# Reshaping a minibinder against a Nocardia recombinase

Target sequence: MTRPYMAPRPLGSSLPKAVGYLRLELSGSAWEREELALLELAGQHRYDLVKTLRIGPQVWEPVSRLLIVVRRMGAEAVVTPTLDHVGAPEEVQRVCHLIVGSPGLILPRLNSFGGGR

Starting binder sequence: MSMTFEEFLEEYAPFFAEIFERQFEKYAKENGDSANFLEDFEKYMEKKLRSMFRDLLNDNDDEQ

A model of the two together, with the target as the first chain:
């Protein structure tokens, strides 16, 4: 007898998590509007936006800090307004998906070793 | 999150290789070839990583 409902029974109990990311020197006075837009962007892609980092210009290693938060929260994506906020998207993609608001892009996680660790 | 600094380093070790490379090049440019370069670099990195750990432990990982 097959088990048609046991494995997916918990599905739909929660959406996968995302972390928002803003560089305040780029956002300027728009940061509140951009944070709300990240919430909408995450929802459009069916992610639960569990935290948004608002990073000032003097923060040491801001993308690495972001990615530690991503791993700490168990997030599967980063959402950000534009690529300029993250700089080199490959650093994010080695850890999770990167969802960009403008231009609308989804840069998928890179699978360098064929699976999660 | 309640963890020690040593646990932080072990948990997030994969991220630090890239940080060390970037910071090594930056530190060497600013500090040249001193007799204690590697020891000084290790102290610099420990100071910065402890500061990052403190910020993340206190959930102050955003804003300036």
């Amino acid at each position: 007898m097959t088990r048609p409902y046991m494995a997916p029974r918990p599905l739909g109990s929660s959406l996968p998590k995302a972390v928002g990311y803003l560089r305040l020197e780029l956002s300027g006075s728009a940061w509140e509007r951009e944070e709300l837009a990240l919430l909408e962007l995450a929802g459009q892609h069916r992610y639960d936006l569990v935290k948004t980092l608002r990073i000032g210009p003097q923060v040491w290693e801001p993308v690495s800090r972001l990615l530690i938060v991503v791993r700490r929260m168990g997030a599967e994506a980063v959402v950000t307004p534009t690529l300029d906020h993250v700089g080199a998207p490959e650093e994010v993609q080695r850890v999770c998906h990167l969802i960009v608001g403008s231009p609308g892009l989804i840069l998928p996680r890179l699978n360098s070793f064929g699976g999660g660790r | 999150m309640s963890m020690t600094f040593e646990e932080f380093l072990e948990e997030y070790a994969p991220f630090f290789a890239e940080i060390f490379e970037r910071q090594f090049e930056k530190y060497a440019k600013e500090n040249g070839d001193s007799a204690n370069f590697l020891e000084d670099f290790e102290k610099y990195m420990e100071k910065k990583l402890r500061s990052m750990f403190r910020d993340l432990l206190n959930d102050n990982d955003d804003e300036q």

The target is a resolvase/invertase-type recombinase catalytic domain-containing protein from Nocardia. Its site offers two hydrophobic side chains, W60 in a loop and I68 in a helix, among charged residues including K51, R54, E61, R65, R71 and R72. The 64-residue binder meets it with two helices and an acidic tail.

All structures and binding effects here are computed predictions, not measurements. Each trial modifies the reference, meaning the best design so far, and is compared with it.

## Trial 1

Suppose someone swaps L49F and L56E into the binder. Is that an upgrade?

Prediction: No, a large downgrade. In the binder's second helix, L49 rests against target W60, while L56 touches target I68 and makes a backbone hydrogen bond with R72. The variant cannot be placed reliably, so its contacts are unknown. Extra bulk beside W60 or a charge beside I68 could be responsible.

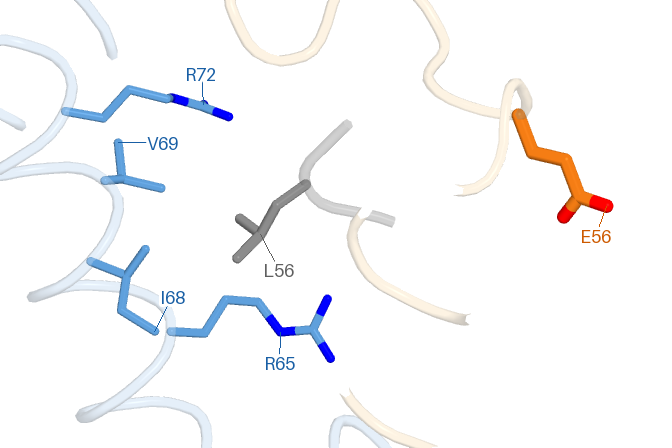
L56E, with the variant laid onto the reference pose, shows the old side chain in gray, the new in orange, and target R65, I68, V69 and R72 in blue. Here and below, any dashes link polar atoms that lie close in one sampled model; the text counts only contacts that most of the models share.

## Trial 2

Would I regret ordering Y12V with Q23I?

Prediction: Not really; modelled binding is about the same. In the first helix, valine keeps the tyrosine's contact with target I68. Isoleucine replaces the glutamine's hydrogen bonds to target W60 and E61 with packing alone. Binder E11 gains a salt bridge to target R72, while binder F8 leaves I68. Gains and losses may cancel, and neither substitution is kept.

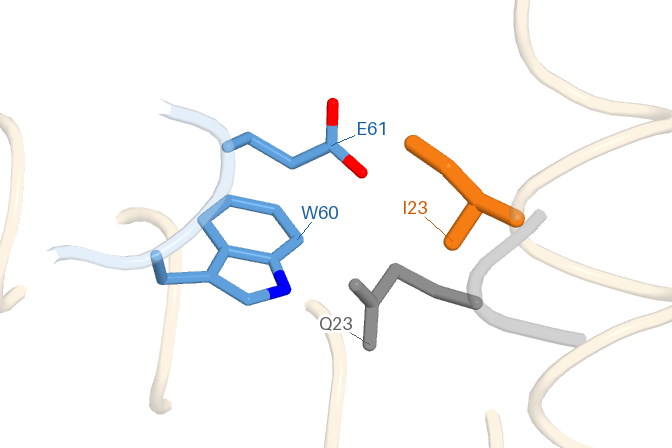
Q23I is shown beside target W60 and E61.

## Trial 3

If M52I is adopted, is it worth keeping?

Prediction: No, computed binding declines. Binder M52, in the second helix, lies against target W60 and R65, and isoleucine touches both too. The partners alone do not explain the loss, but a flexible methionine may fit them more closely than a shorter, branched side chain.

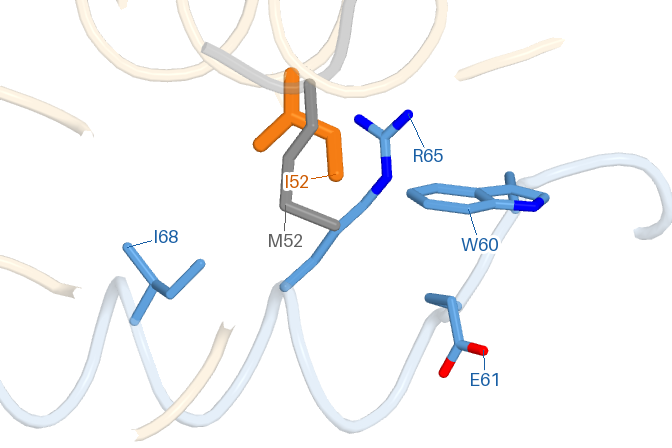
M52I appears with target W60, E61, R65 and I68.

## Trial 4

Does the M52Q variant enhance binding?

Prediction: No, it is expected to reduce binding. Glutamine stays against target W60 and hydrogen-bonds to its backbone, but loses R65. Binder R22 also loses its hydrogen bond to target S64. Since glutamine roughly matches methionine in length, nonpolar character probably matters here as well as reach.

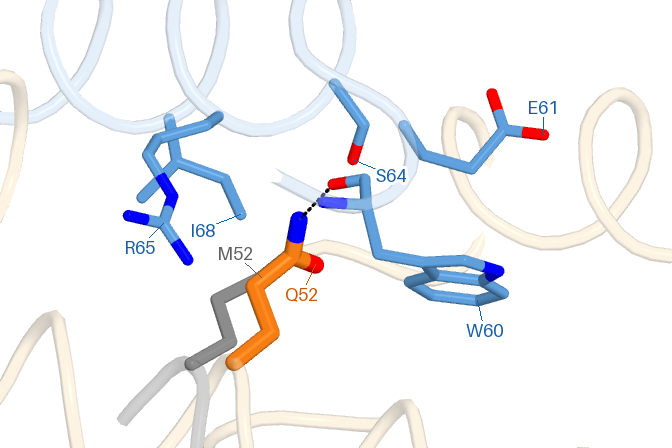
M52Q is drawn among target W60, E61, S64, R65 and I68.

## Trial 5

Suppose someone swaps in M3L. Is that an upgrade?

Prediction: No, more of a wash. Position 3 lies in the binder's opening loop, where neither side chain makes lasting contact with the target. A conservative substitution there presumably has little to disturb, and the reference stands.

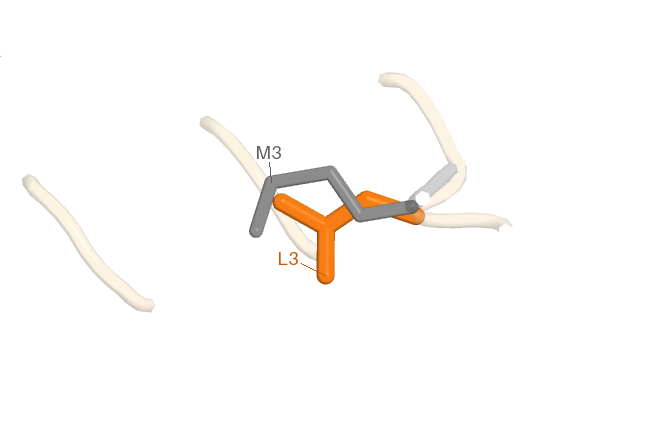
M3L is shown with no target residue near enough to draw.

## Trial 6

Is Y44H with K48E something I'd regret ordering?

Prediction: Probably; modelled binding gets worse. Both second-helix positions face target W60. Y44 hydrogen-bonds to it, whereas the shorter histidine only grazes it; glutamate keeps the lysine's packing. Binder F8 and F15 also lose contact with target I68 and V95, respectively. The missing hydrogen bond is a plausible cause, but the charge reversal could contribute.

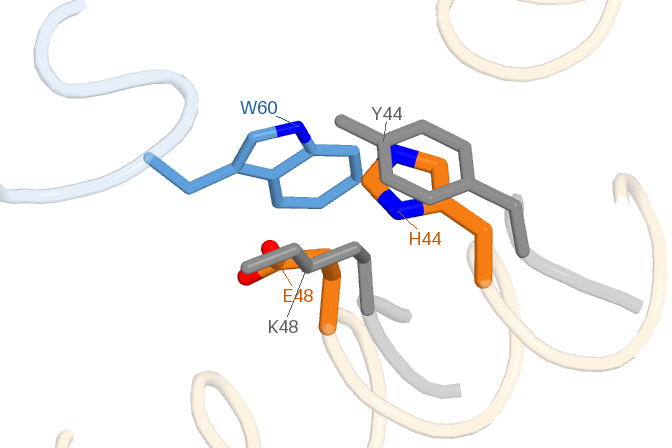
Y44H and K48E appear beside target W60.

## Trial 7

If Y12F and F15I are adopted, are they worth keeping?

Prediction: Yes, computed binding improves. In the first helix, position 12 sheds its hydroxyl, keeps target I68 and now reaches R71. Position 15 retains target L67 and I68, exchanging R71 and V95 for S64. The smaller isoleucine may let the neighbouring ring settle against the target helix, although neither substitution is tested alone. Both enter the reference.

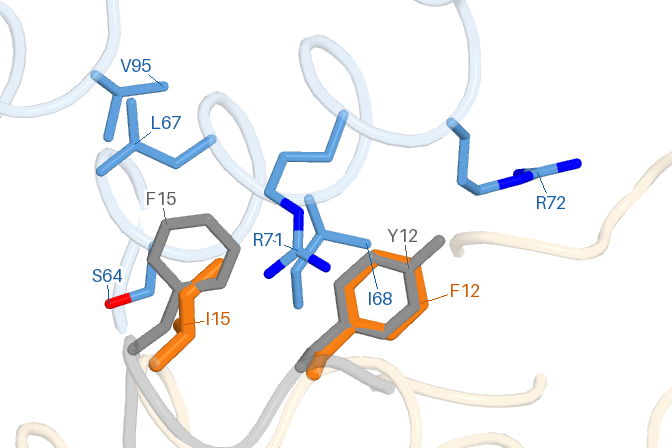
Y12F and F15I are shown with target S64, L67, I68, R71, R72 and V95.

## Trial 8

Does M52I enhance binding in this new reference?

Prediction: No, it again reduces modelled binding. Isoleucine still touches target W60 and R65. The binder's tail gains contacts, including salt bridges to target K51 and R54, while binder E11 loses a backbone hydrogen bond with target R71. A loss in both backgrounds supports the inference that shape matters at position 52.

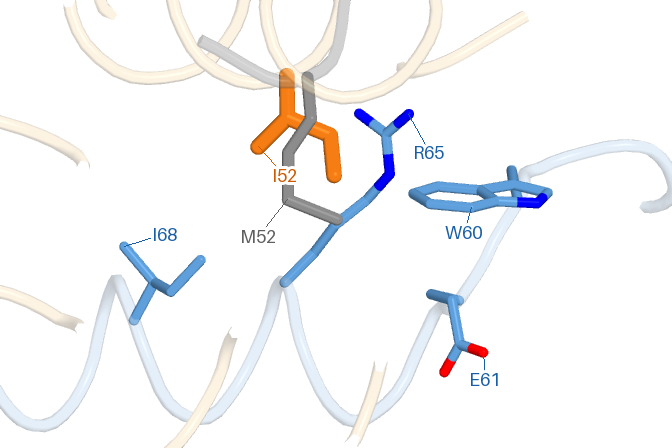
M52I is drawn beside target W60, E61, R65 and I68.

## Trial 9

Suppose someone combines Q23A with M52I. Is that an upgrade?

Prediction: No, a downgrade. Binder Q23 touches target W60 and hydrogen-bonds to E61, and the small alanine does neither. Isoleucine retains target W60 and R65. Because M52I already lowers predicted binding by itself, the cost of trimming Q23 remains uncertain.

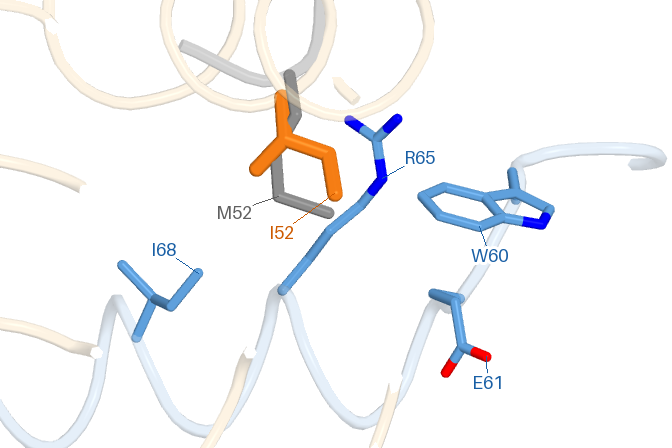
M52I appears among target W60, E61, R65 and I68.

## Trial 10

Would I regret ordering M52E?

Prediction: Probably; computed binding gets far worse. Glutamate stays against target W60 and replaces methionine's packing against R65 with a salt bridge. Binder D59 also gains a salt bridge to target K51. These contacts look favorable and do not explain the result. Partly burying a charge beside the tryptophan, near target E61, may cost more than the pairing repays.

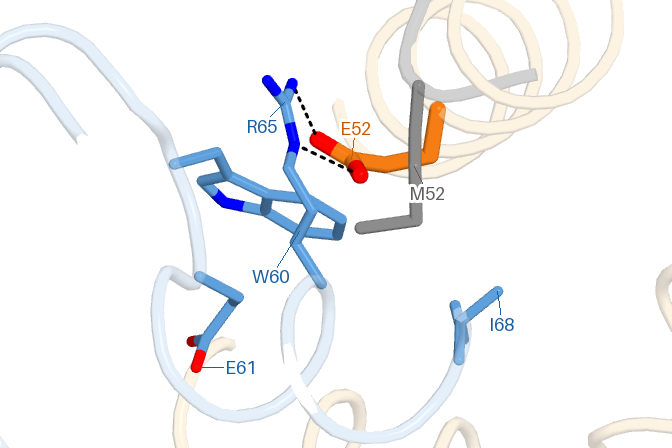
M52E is shown with target W60, E61, R65 and I68.

## Trial 11

If L57V is adopted, is it worth keeping?

Prediction: Not especially; expected binding barely changes. Near the end of the second helix, leucine and valine both merely brush target R72. This position seems peripheral, and the leucine stays.

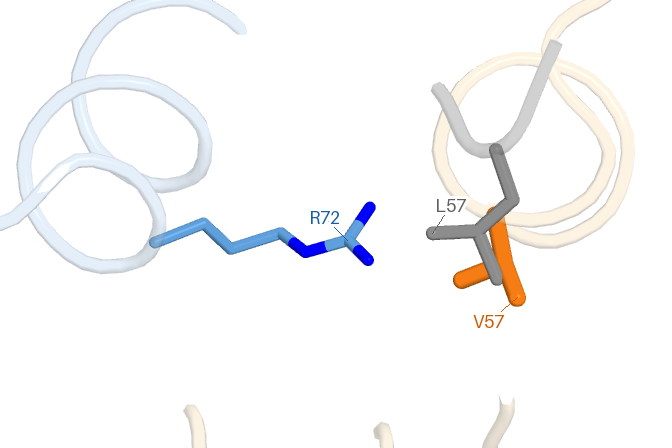
L57V is drawn near target R72.

## Trial 12

Does the variant carrying F12H and F16L enhance binding?

Prediction: No, modelled binding is essentially unaltered. Histidine keeps a ring against target I68 and replaces packing against R71 with a hydrogen bond. One helical turn along, F16 rests on target I68, which leucine scarcely reaches. Binder I15 picks up target R71, perhaps helping to compensate. The reference is unchanged.

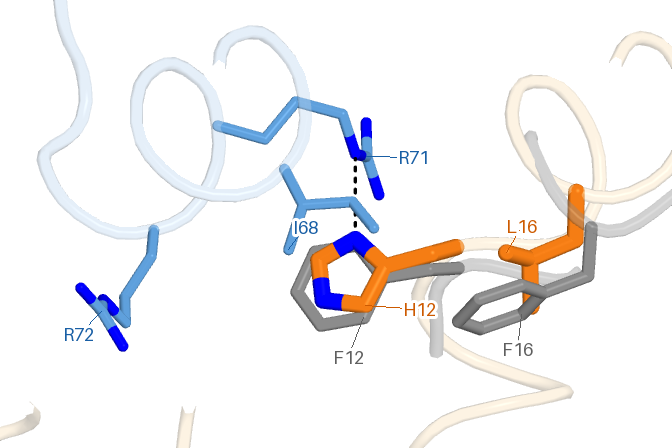
F12H and F16L appear with target I68, R71 and R72.

## Trial 13

Suppose someone pairs F16L with E63I. Is that an upgrade?

Prediction: Yes, an upgrade. Leucine again makes only glancing contact with target I68. In the tail, E63 has no stable partner, but isoleucine lies against target V59 and R65, and its backbone hydrogen-bonds to that of G56. Binder D59 and D61 gain salt bridges to target K51. A hydrophobic anchor for the tail is the likely explanation, though E63I is not tested alone. Both substitutions carry forward.

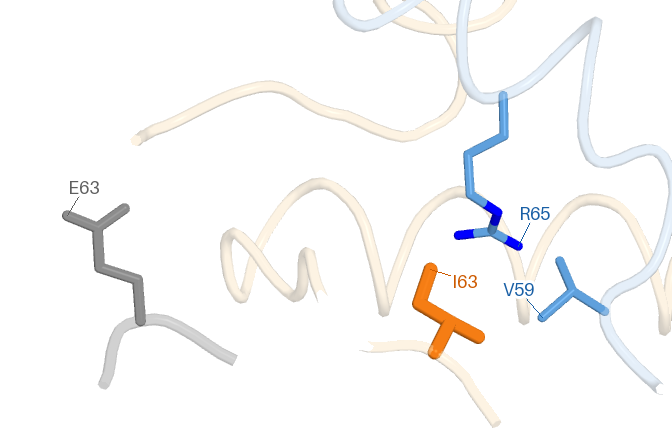
E63I is shown with target V59 and R65, the old binder laid onto the new pose.

## Trial 14

Is D55L with I63K something I'd regret ordering?

Prediction: Probably; computed binding weakens. In the second helix, D55 forms a salt bridge with target R65, which leucine can only lean against. Lysine at 63 loses the isoleucine's hold on target G56, V59 and R65, and binder D62 loses its salt bridge to target R54. A positive charge may be unwelcome near R65, but either substitution could cause the decline.

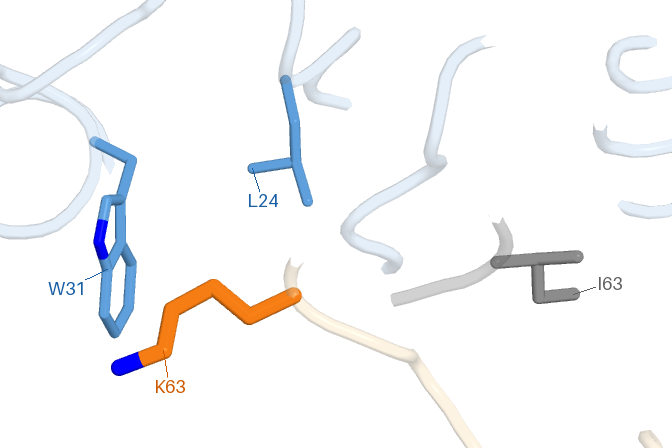
I63K is shown with target L24 and W31, the old binder laid onto the new pose.

## Trial 15

If L56V and D61N are adopted, are they worth keeping?

Prediction: Not especially; modelled binding hardly moves. Valine preserves contact with target I68 and the backbone hydrogen bond with R72, adding packing there. In the tail, asparagine trades a salt bridge to target K51 for a hydrogen bond and leaves L53, but keeps the backbone pairing with R54. Binder D59 loses its salt bridge to target R72. These similar side chains seem to do much the same job, and neither is kept.

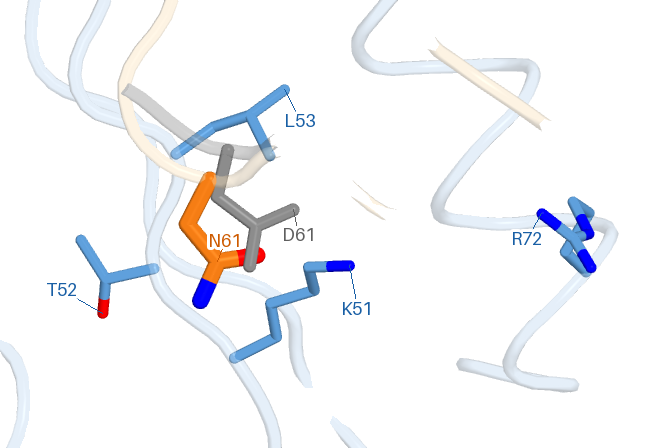
D61N appears beside target K51, T52, L53 and R72.

## Trial 16

Does the D62V variant enhance binding?

Prediction: Yes, it enhances computed binding. This tail position exchanges a salt bridge with target R54 for packing against it. Binder D59 gains a backbone hydrogen bond with target K51, while D61 loses packing against target K51 and L53. Valine favors an extended backbone, which may suit a tail running along the target's strand, and an exposed salt bridge may be worth little. D62V is kept.

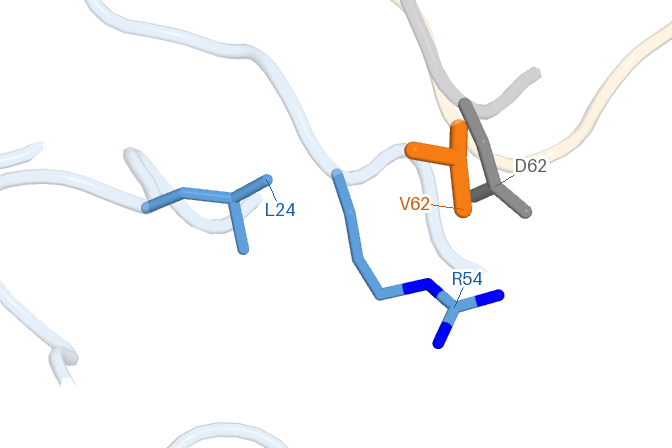
D62V is drawn with target L24 and R54.

## The resulting design

The best design comes from trial 16 and carries Y12F, F15I, F16L, D62V and E63I. Its interface is confidently modelled, and its predicted binding is far better than the starting binder's.

Final sequence: MSMTFEEFLEEFAPILAEIFERQFEKYAKENGDSANFLEDFEKYMEKKLRSMFRDLLNDNDVIQ

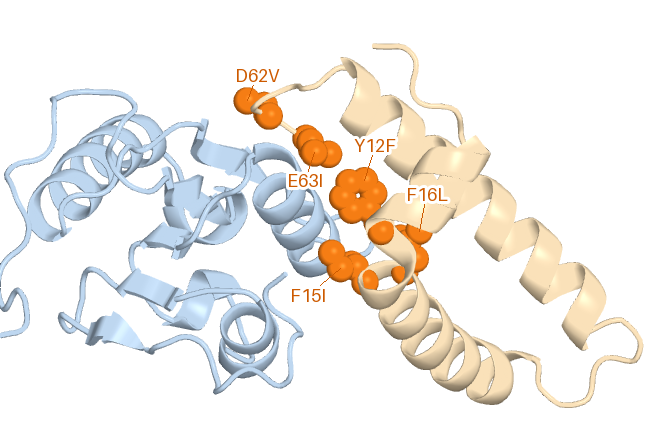
The final complex shows the target in pale blue and the binder in pale orange, with side chains that differ from the start as orange spheres.

## What this target wants

Around target I68, the predictions favor a hydrophobic face built from binder F8, F12, I15 and L56. Larger is not always better, since the preferred combination has isoleucine at 15 and leucine at 16.

Target W60 is surrounded by binder I19, Q23, Y44, M45, K48, L49 and M52. The clearest preference is for a long, flexible, nonpolar side chain at 52, where methionine outperforms isoleucine, glutamine and especially glutamate. Salt bridges border this core, joining binder E18 to target R94, R22 to E61 and E91, and D55 to R65.

In the tail, the predictions favor hydrophobic V62 and I63, with the backbone paired to target R54 and G56, while binder D59 and D61 offer polar partners to target K51. They argue against L49F with L56E, Y44H with K48E, and D55L with I63K, and against assuming that a new salt bridge is worth more than the nonpolar packing it replaces.